# Substitutions in a minibinder against a RidA family protein

The starting design is a 91-residue helical minibinder that rests its first and third helices against a RidA family protein from a Spirochaetales bacterium.

Target sequence: MHTLIPNKEAVRAGDLIFFGGVLNWDEDGTLKYPYNVEQQTEGILRRIEGYLKTEALGLEHLVYVTVYLTDIRHYDAMNKAYRRIMKDPLPPRKVVTGPLTVTGALVEMTAVASVHPPQVLSLTGS

Starting sequence: MSEQMMAIIMVGYKITDALEAKHDTKDEKEKERLNKIKDEAVDELIEILKQPAKDEQERKDQKNYVESVIELKKKKFDKESVEKLLKELAQ

Structure prediction before any mutation:
């Protein structure tokens, strides 16, 4: 038996805030809406937003997001919820499929935020 | 995740997609078409739910998932469909 020490979900390091694997946890440590990727996606983003608000920031300050899905067949439902909640400019995003470590979780996210307004880059300089 | 649970979720997507598309269109013929798609998907879900689950835990997971879909779409989901689903879950 090993001692379970919960990882911190969000850490600020200077101008950057790092979000470690965020799941749609309830305040009592249970997963909300098991097997419902749309509600899990919304809940994860609202929890990230909640952390950002404690730093006087919002979802528009996200600069990188990685989405982990258990199966690609959840992609459209996840993306629909994501696009409903996220704000322009949308950050670079990677979606990866693979098993997650919590029963009933279909989606998990990591993210990075900056306290500075994001500057979108373009190869063409437009 | 079992094949039965994945099938339930995939039919759930058919239902929620149809409900949202029906809400978003102003074309009455398109609303009627989407309502038929939604009705058929609800009937499909009910047929899957009548099949025995792998075990008691999976049945609980099925109920929780279906209830969460109902909650998520409560403003768009017709009462008749919700009542049919809740009746099946109570069995």
């Amino acid at each position: 038996m090993h001692t379970l020490i919960p990882n911190k979900e969000a850490v600020r390091a200077g101008d950057l805030i790092f979000f470690g694997g965020v799941l749609n946890w309830d305040e009592d440590g249970t997963l909300k809406y098991p097997y419902n990727v749309e509600q899990q996606t919304e809940g994860i983003l609202r929890r990230i937003e909640g952390y950002l608000k404690t730093e006087a920031l919002g979802l528009e300050h996200l600069v990188y997001v990685t989405v982990y899905l258990t199966d690609i067949r959840h992609y459209d439902a996840m993306n629909k919820a994501y696009r409903r909640i996220m704000k322009d400019p949308l950050p670079p995003r990677k979606v990866v499929t693979g098993p997650l470590t919590v029963t009933g979780a279909l989606v998990e996210m990591t993210a990075v935020a900056s306290v500075h307004p994001p500057q979108v880059l373009s190869l063409t300089g437009s | 995740m079992s094949e039965q649970m994945m099938a339930i979720i995939m039919v759930g997507y058919k239902i929620t997609d149809a409900l949202e598309a029906k809400h978003d269109t102003k074309d009455e013929k398109e609303k009627e078409r989407l309502n038929k798609i939604k009705d058929e998907a609800v009937d499909e879900l009910i047929e899957i739910l009548k099949q025995p689950a792998k075990d008691e835990q999976e049945r609980k997971d099925q109920k929780n998932y279906v209830e969460s879909v109902i909650e998520l779409k409560k403003k768009k989901f017709d009462k008749e469909s919700v009542e049919k689903l809740l009746k099946e879950l109570a069995q």

Binder residues M1, M5, I9, D61 and Y65 gather around Y35 in a target loop. On helix 1, M6, M10 and Y13 cover a patch formed by target V37, D71, R73, H74 and A77, while D17 pairs with target K80. On helix 3, S68, E71, L72 and K73 run along target Y33, N36, E38 and Q39.

All structures and binding effects here are computed, not measured. Each mutant is compared with the parent sequence, meaning the best design so far. Residues belong to the binder unless labelled as the target's.

## E71Y+L72K+K73Q

E71Y+L72K+K73Q is predicted to be neutral, and the parent sequence stays. The hydrogen bond from E71 to target Y33 and the salt bridge from K73 to target E38 disappear. K72 may compensate by bonding to target Q39 and E42, although it also approaches the positive target R84.

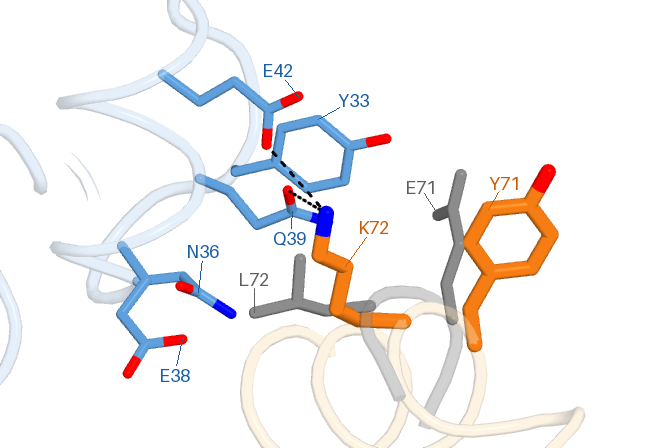
L72K and E71Y near target Y33, Q39 and E42, with old side chains in gray, new ones in orange and target residues in blue. These views use one predicted model apiece and draw its polar contacts as dashes; a bond that most other predictions lack is treated as absent in the text.

## I9L+E44K

Predicted affinity is essentially unchanged by I9L+E44K, which is not kept. Leucine retains the contact with target Y35 but not H74, and D61 loses its hydrogen bond to target Y35. Position 44, on helix 2, has no lasting target contact with either charge.

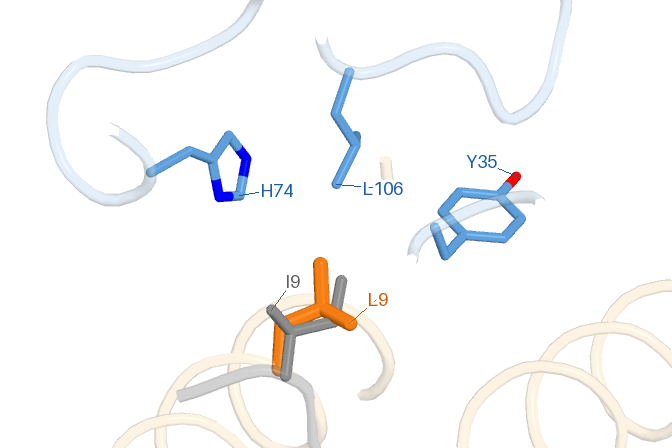
I9L beside target Y35, H74 and L106.

## Y13E+L72Y

With Y13E+L72Y, predicted affinity falls. Y13 lies against target V37, H74 and A77 and hydrogen-bonds to the histidine, whereas glutamate reaches only the alanine. Y72 adds hydrogen bonds to target E42 and R84, but K73 loses its salt bridge to target E38. Either substitution could be responsible.

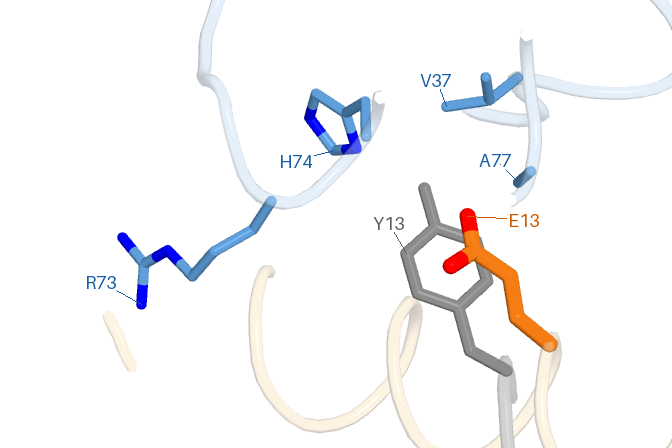
Y13E among target V37, R73, H74 and A77.

## D39N+L72F

The modelled interface improves with D39N+L72F, and this mutant becomes the parent sequence. Phenylalanine meets target E38 and Q39 as leucine does, perhaps covering them more fully with its broad ring. Position 39 makes no stable target contact, so L72F is the likelier cause, though it is not tested alone.

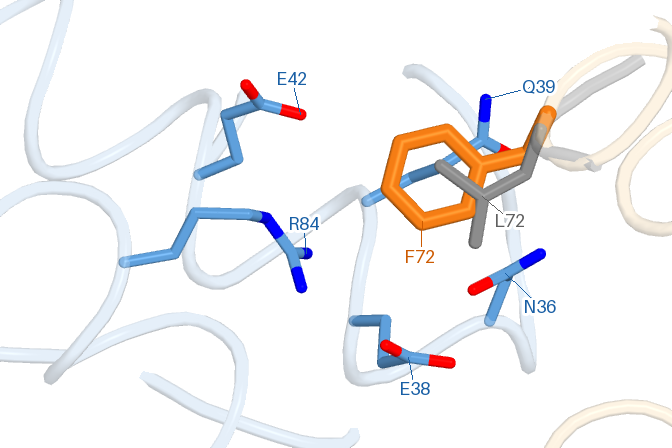
L72F beside target N36, E38 and Q39.

## Y13F+S68G

Y13F+S68G brings a large predicted loss. Each substitution removes a hydroxyl from a hydrogen-bonding residue: Y13 bonds to target H74, and S68 to target N36. Glycine may also loosen helix 3. The mutant cannot be placed reliably on the target, so these explanations rest on the parent's contacts.

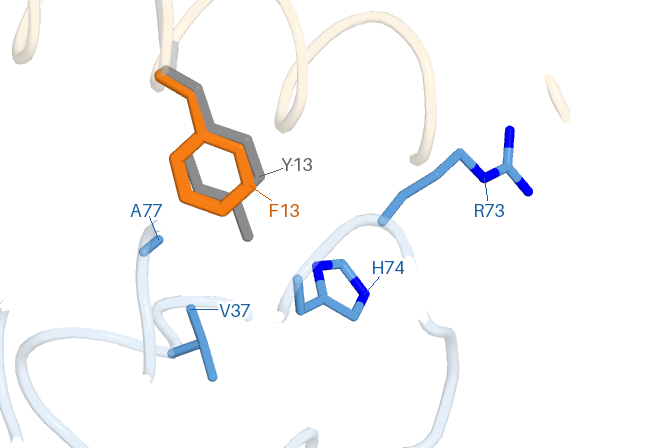
Y13F laid onto the parent's pose, near target V37, H74 and A77.

## T16V+D17N+K73M

Predicted affinity is far lower for T16V+D17N+K73M. In the parent, T16 only grazes target E38, while D17 and K73 form salt bridges to target K80 and E38, respectively. Removing both charges together may be costly, but the mutant's binding geometry is too uncertain to confirm this.

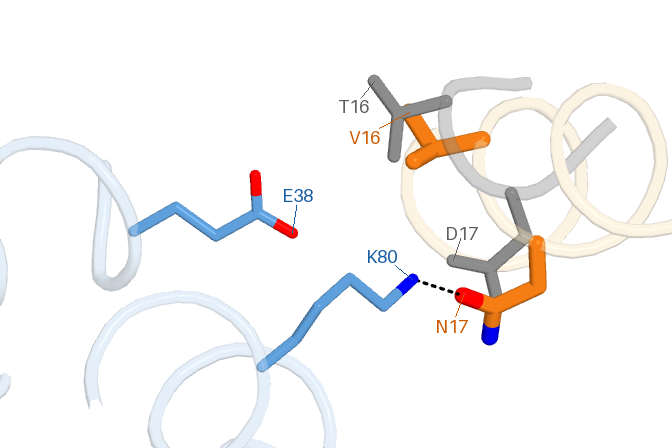
D17N and T16V with target E38 and K80.

## M5A+F72Y

M5A+F72Y is predicted to be strongly deleterious. Alanine gives up the methionine's contact with target Y35, plausibly leaving that ring less well covered. Y72 stays against target E38 and Q39 and gains a hydrogen bond to target R84. As in the earlier Y72 mutant, added hydrogen bonding brings no net predicted benefit.

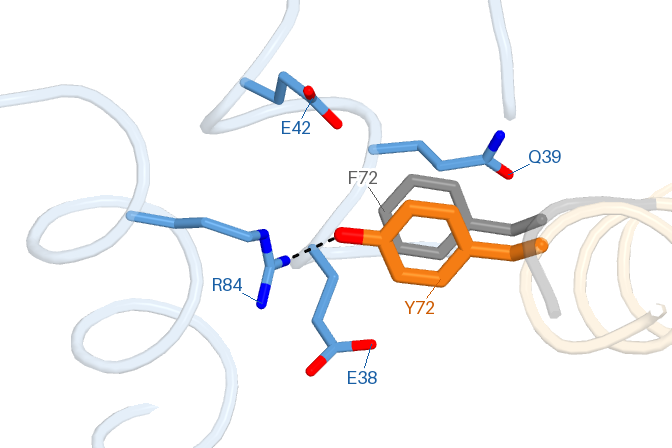
F72Y near target E38, Q39, E42 and R84.

## Y65G+F72A+K73H

The modelled interface deteriorates sharply with Y65G+F72A+K73H, and no dependable arrangement of the complex emerges. Helix 3 loses the ring that meets target Y35 and N36, the ring that meets target E38 and Q39, and the lysine that pairs with target E38. Probably too little of its binding face remains.

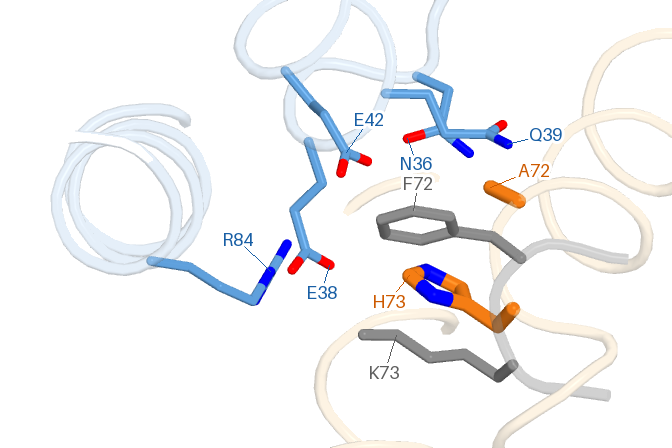
F72A and K73H superimposed on the parent's pose, near target E38, Q39 and R84.

## E20D+K73Q

E20D+K73Q leaves predicted affinity about level and is not carried forward. The shorter D20 still pairs with target K80 and still lies near the like-charged target E38. Q73 gives up both an attraction to target E38 and a repulsion from target R84, which may roughly cancel.

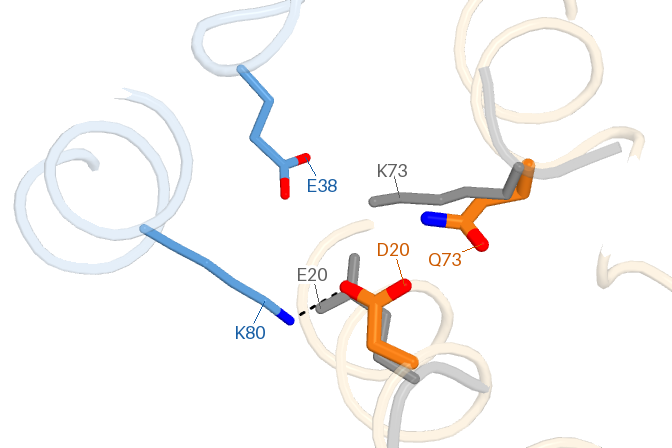
E20D and K73Q beside target E38 and K80.

## M6Y+Y13Q

Predicted affinity falls steeply with M6Y+Y13Q. Y6 touches target D71, R73 and H74 as methionine does, while Q13 keeps target A77 but loses target V37 and H74. The visible losses are at position 13, yet a rigid ring at position 6 could also fit less well than flexible methionine.

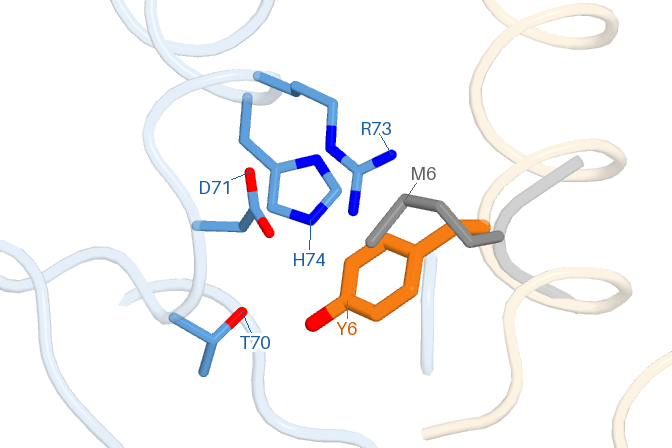
M6Y against target D71, R73 and H74.

## M1I+E20Y+Y65F

M1I+E20Y+Y65F is predicted to be deleterious. I1 and F65 preserve their contacts around target Y35. Y20 trades the salt bridge with target K80 for a hydrogen bond and packing with target R84, and K73 parts from target E38. The lost charge pairs may outweigh the gains, which include a hydrogen bond from T16 to target E38.

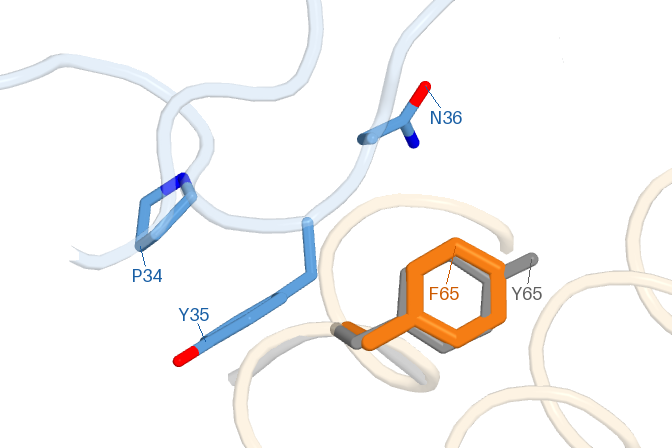
Y65F beside target P34, Y35 and N36.

## D61K+Y65L

For D61K+Y65L, predicted affinity is much lower. Both original residues lie against target Y35, and Y65 also meets target N36. A long, positive side chain and the loss of an aromatic ring may disrupt this cluster, although the mutant has no trustworthy placement to inspect.

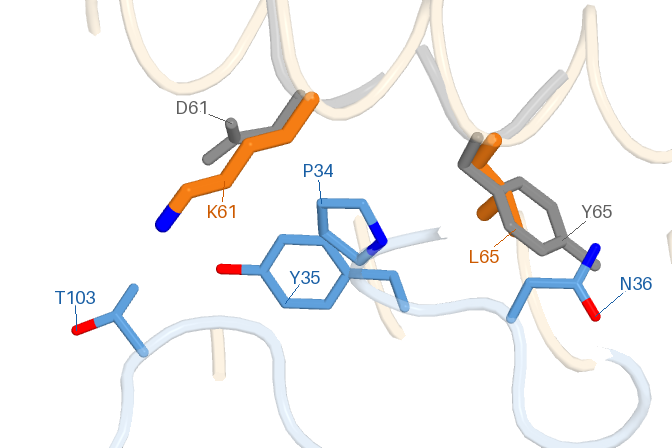
Y65L and D61K laid onto the parent's pose, near target P34, Y35, N36 and T103.

## Y13E+D61G+N64A

Predicted affinity rises with Y13E+D61G+N64A, making this the parent sequence. E13 again keeps only target A77, while G61 and A64 just brush target Y35 and P34, respectively. Elsewhere, M1 gains contact with target L106 and I9 with target H74. Smaller side chains on helix 3 may let the binder settle more snugly. Y13E has now appeared in both a predicted loss and a predicted gain, so its own effect is unresolved.

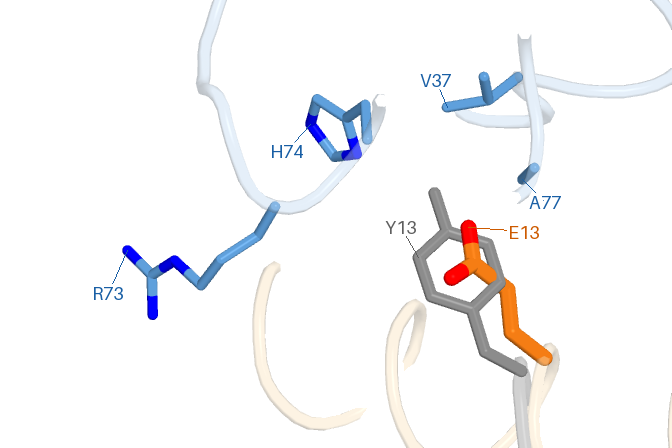
Y13E facing target V37, R73, H74 and A77.

## E13S+T16D

E13S+T16D gives a predicted loss. Serine no longer reaches target A77. D16 forms a salt bridge with target K80 but also sits near the negative target E38, so repulsion and lost packing may outweigh the new pairing.

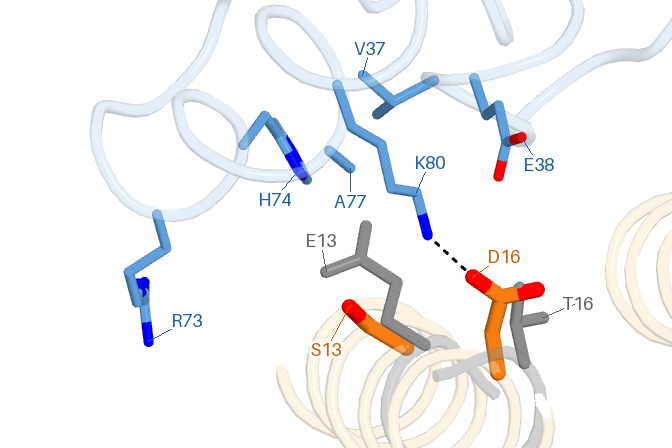
T16D and E13S near target E38, A77 and K80.

## I9T+Y65F

With I9T+Y65F, the modelled interface deteriorates greatly. I9 nestles against target Y35 and H74, which the smaller, more polar threonine hardly reaches. F65 remains against target Y35 and N36. The contacts point to I9T, though a cost from removing the Y65 hydroxyl cannot be excluded.

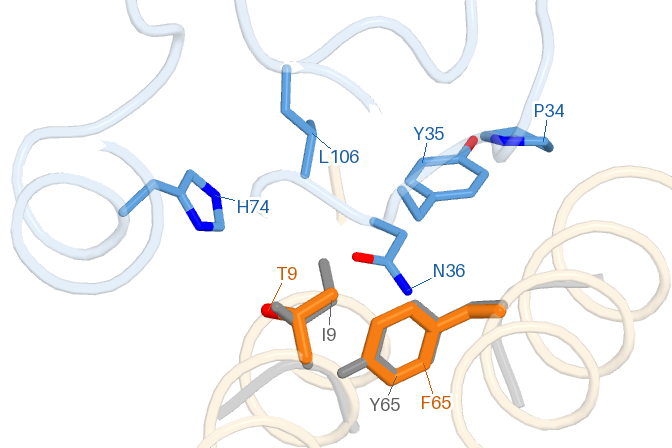
Y65F and I9T around target Y35, N36 and H74.

## E13W+F72H

A large predicted loss follows E13W+F72H. Tryptophan extends the contact at position 13 from target A77 to target R73 and H74, and H72 still meets target E38 and Q39. The contacts do not explain this result.

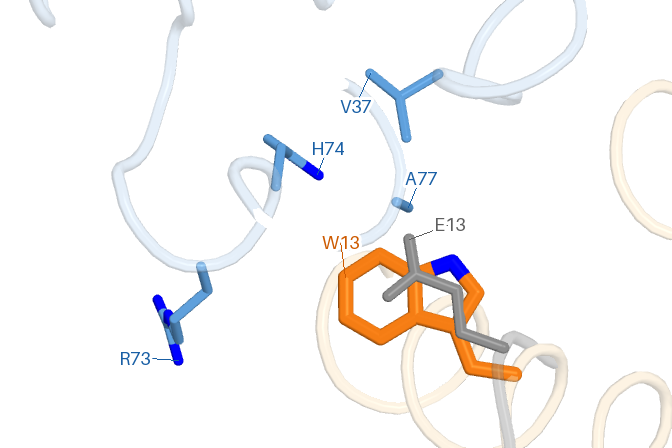
E13W among target V37, R73, H74 and A77.

## M5E+E13L

M5E+E13L is predicted to be highly deleterious, and the mutant's position on the target is uncertain. M5E puts a charge where methionine covers target Y35, while E13L removes one beside target A77. Together with the M5A mutant, this suggests a need for nonpolar bulk at position 5, though neither mutant isolates it.

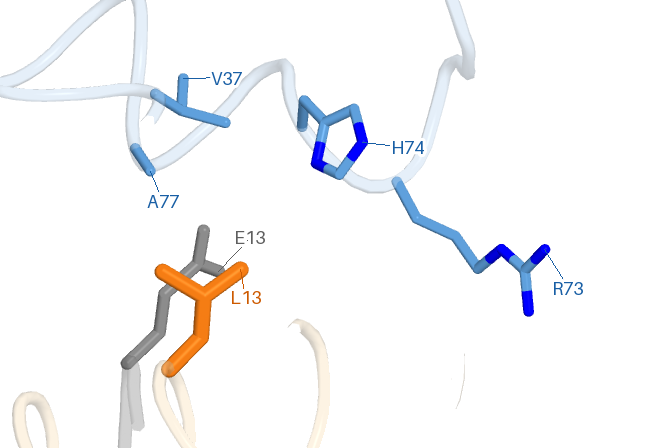
E13L near target V37, H74 and A77.

## D17N+I48L

D17N+I48L is predicted to be beneficial and becomes the parent sequence. Asparagine replaces the salt bridge to target K80 with a hydrogen bond. Position 48, on helix 2, has no persistent target contact before or after, so any effect there is probably indirect. The contacts leave the gain unexplained, but D17N is evidently tolerated here, despite its presence in T16V+D17N+K73M.

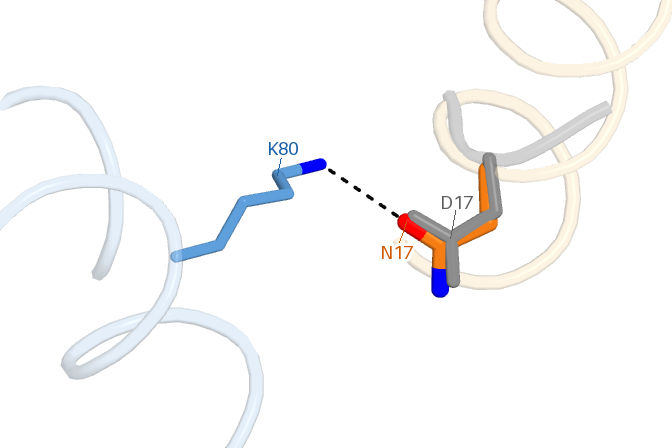
D17N beside target K80.

## M6F+I9Q

Predicted affinity falls a long way with M6F+I9Q. F6 keeps the contacts with target D71, R73 and H74. Q9 exchanges packing against target Y35 and H74 for a hydrogen bond to the backbone of target Y35. E3 gains a salt bridge to target R73, while K73 loses its own to target E38. As with I9T, lost nonpolar packing is a plausible cause, though the ring at position 6 may contribute.

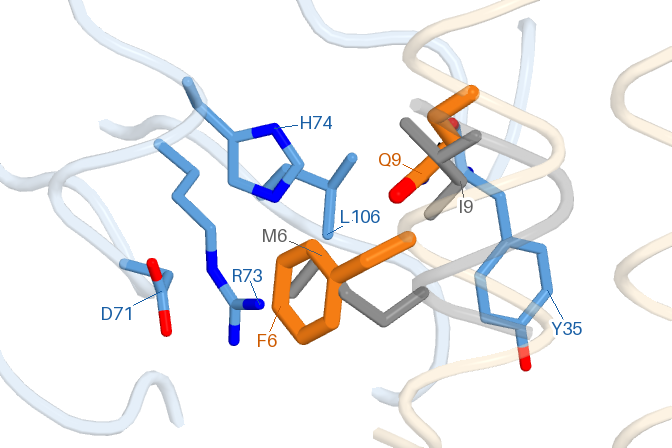
M6F and I9Q near target Y35, D71, R73 and H74.

## The final design

The best design overall combines D39N+L72F, Y13E+D61G+N64A and D17N+I48L. Its predicted affinity is far higher than that of the starting design, and its interface is modelled with confidence.

Final sequence: MSEQMMAIIMVGEKITNALEAKHDTKDEKEKERLNKIKNEAVDELIELLKQPAKDEQERKGQKAYVESVIEFKKKKFDKESVEKLLKELAQ

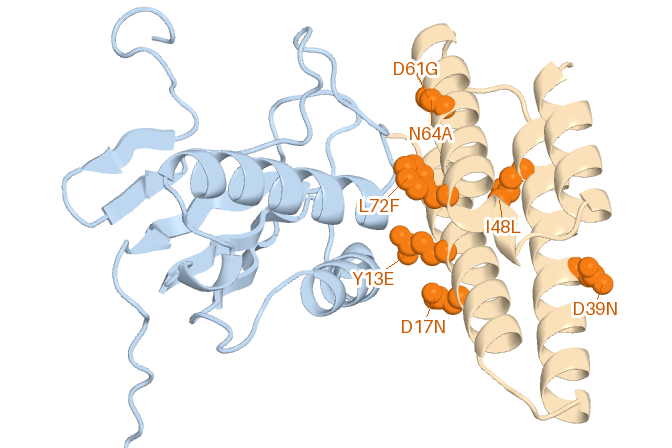
The final complex, with the target in pale blue, the binder in pale orange and side chains that differ from the start as orange spheres.

## What the target wants from a binder

The predictions favor a largely nonpolar enclosure for target Y35, built from M1, M5, I9 and Y65. Leucine appears tolerable at position 9, and the small G61 and A64 are compatible with this enclosure. Beside it, M6 and M10 cover the patch around target R73.

Along helix 3, the favored design has S68 hydrogen-bonding to target N36 and a phenylalanine at position 72, which ends up against target Y33 and Q39. Its remaining contacts come from polar side chains: E13 meets target A77, N17 and E20 engage target K80, and K73 pairs with target E38, although mutants carrying K73Q are predicted to be neutral.

The predictions disfavor mutants with polar residues at position 9, alanine or glutamate at 5, aromatic rings at 6, or replacements for Y65. Extra hydrogen bonds to target R84 do not rescue the mutants that make them. Because every substitution is tested alongside others, these preferences are inferences, and the most consistent is to preserve the packing around target Y35.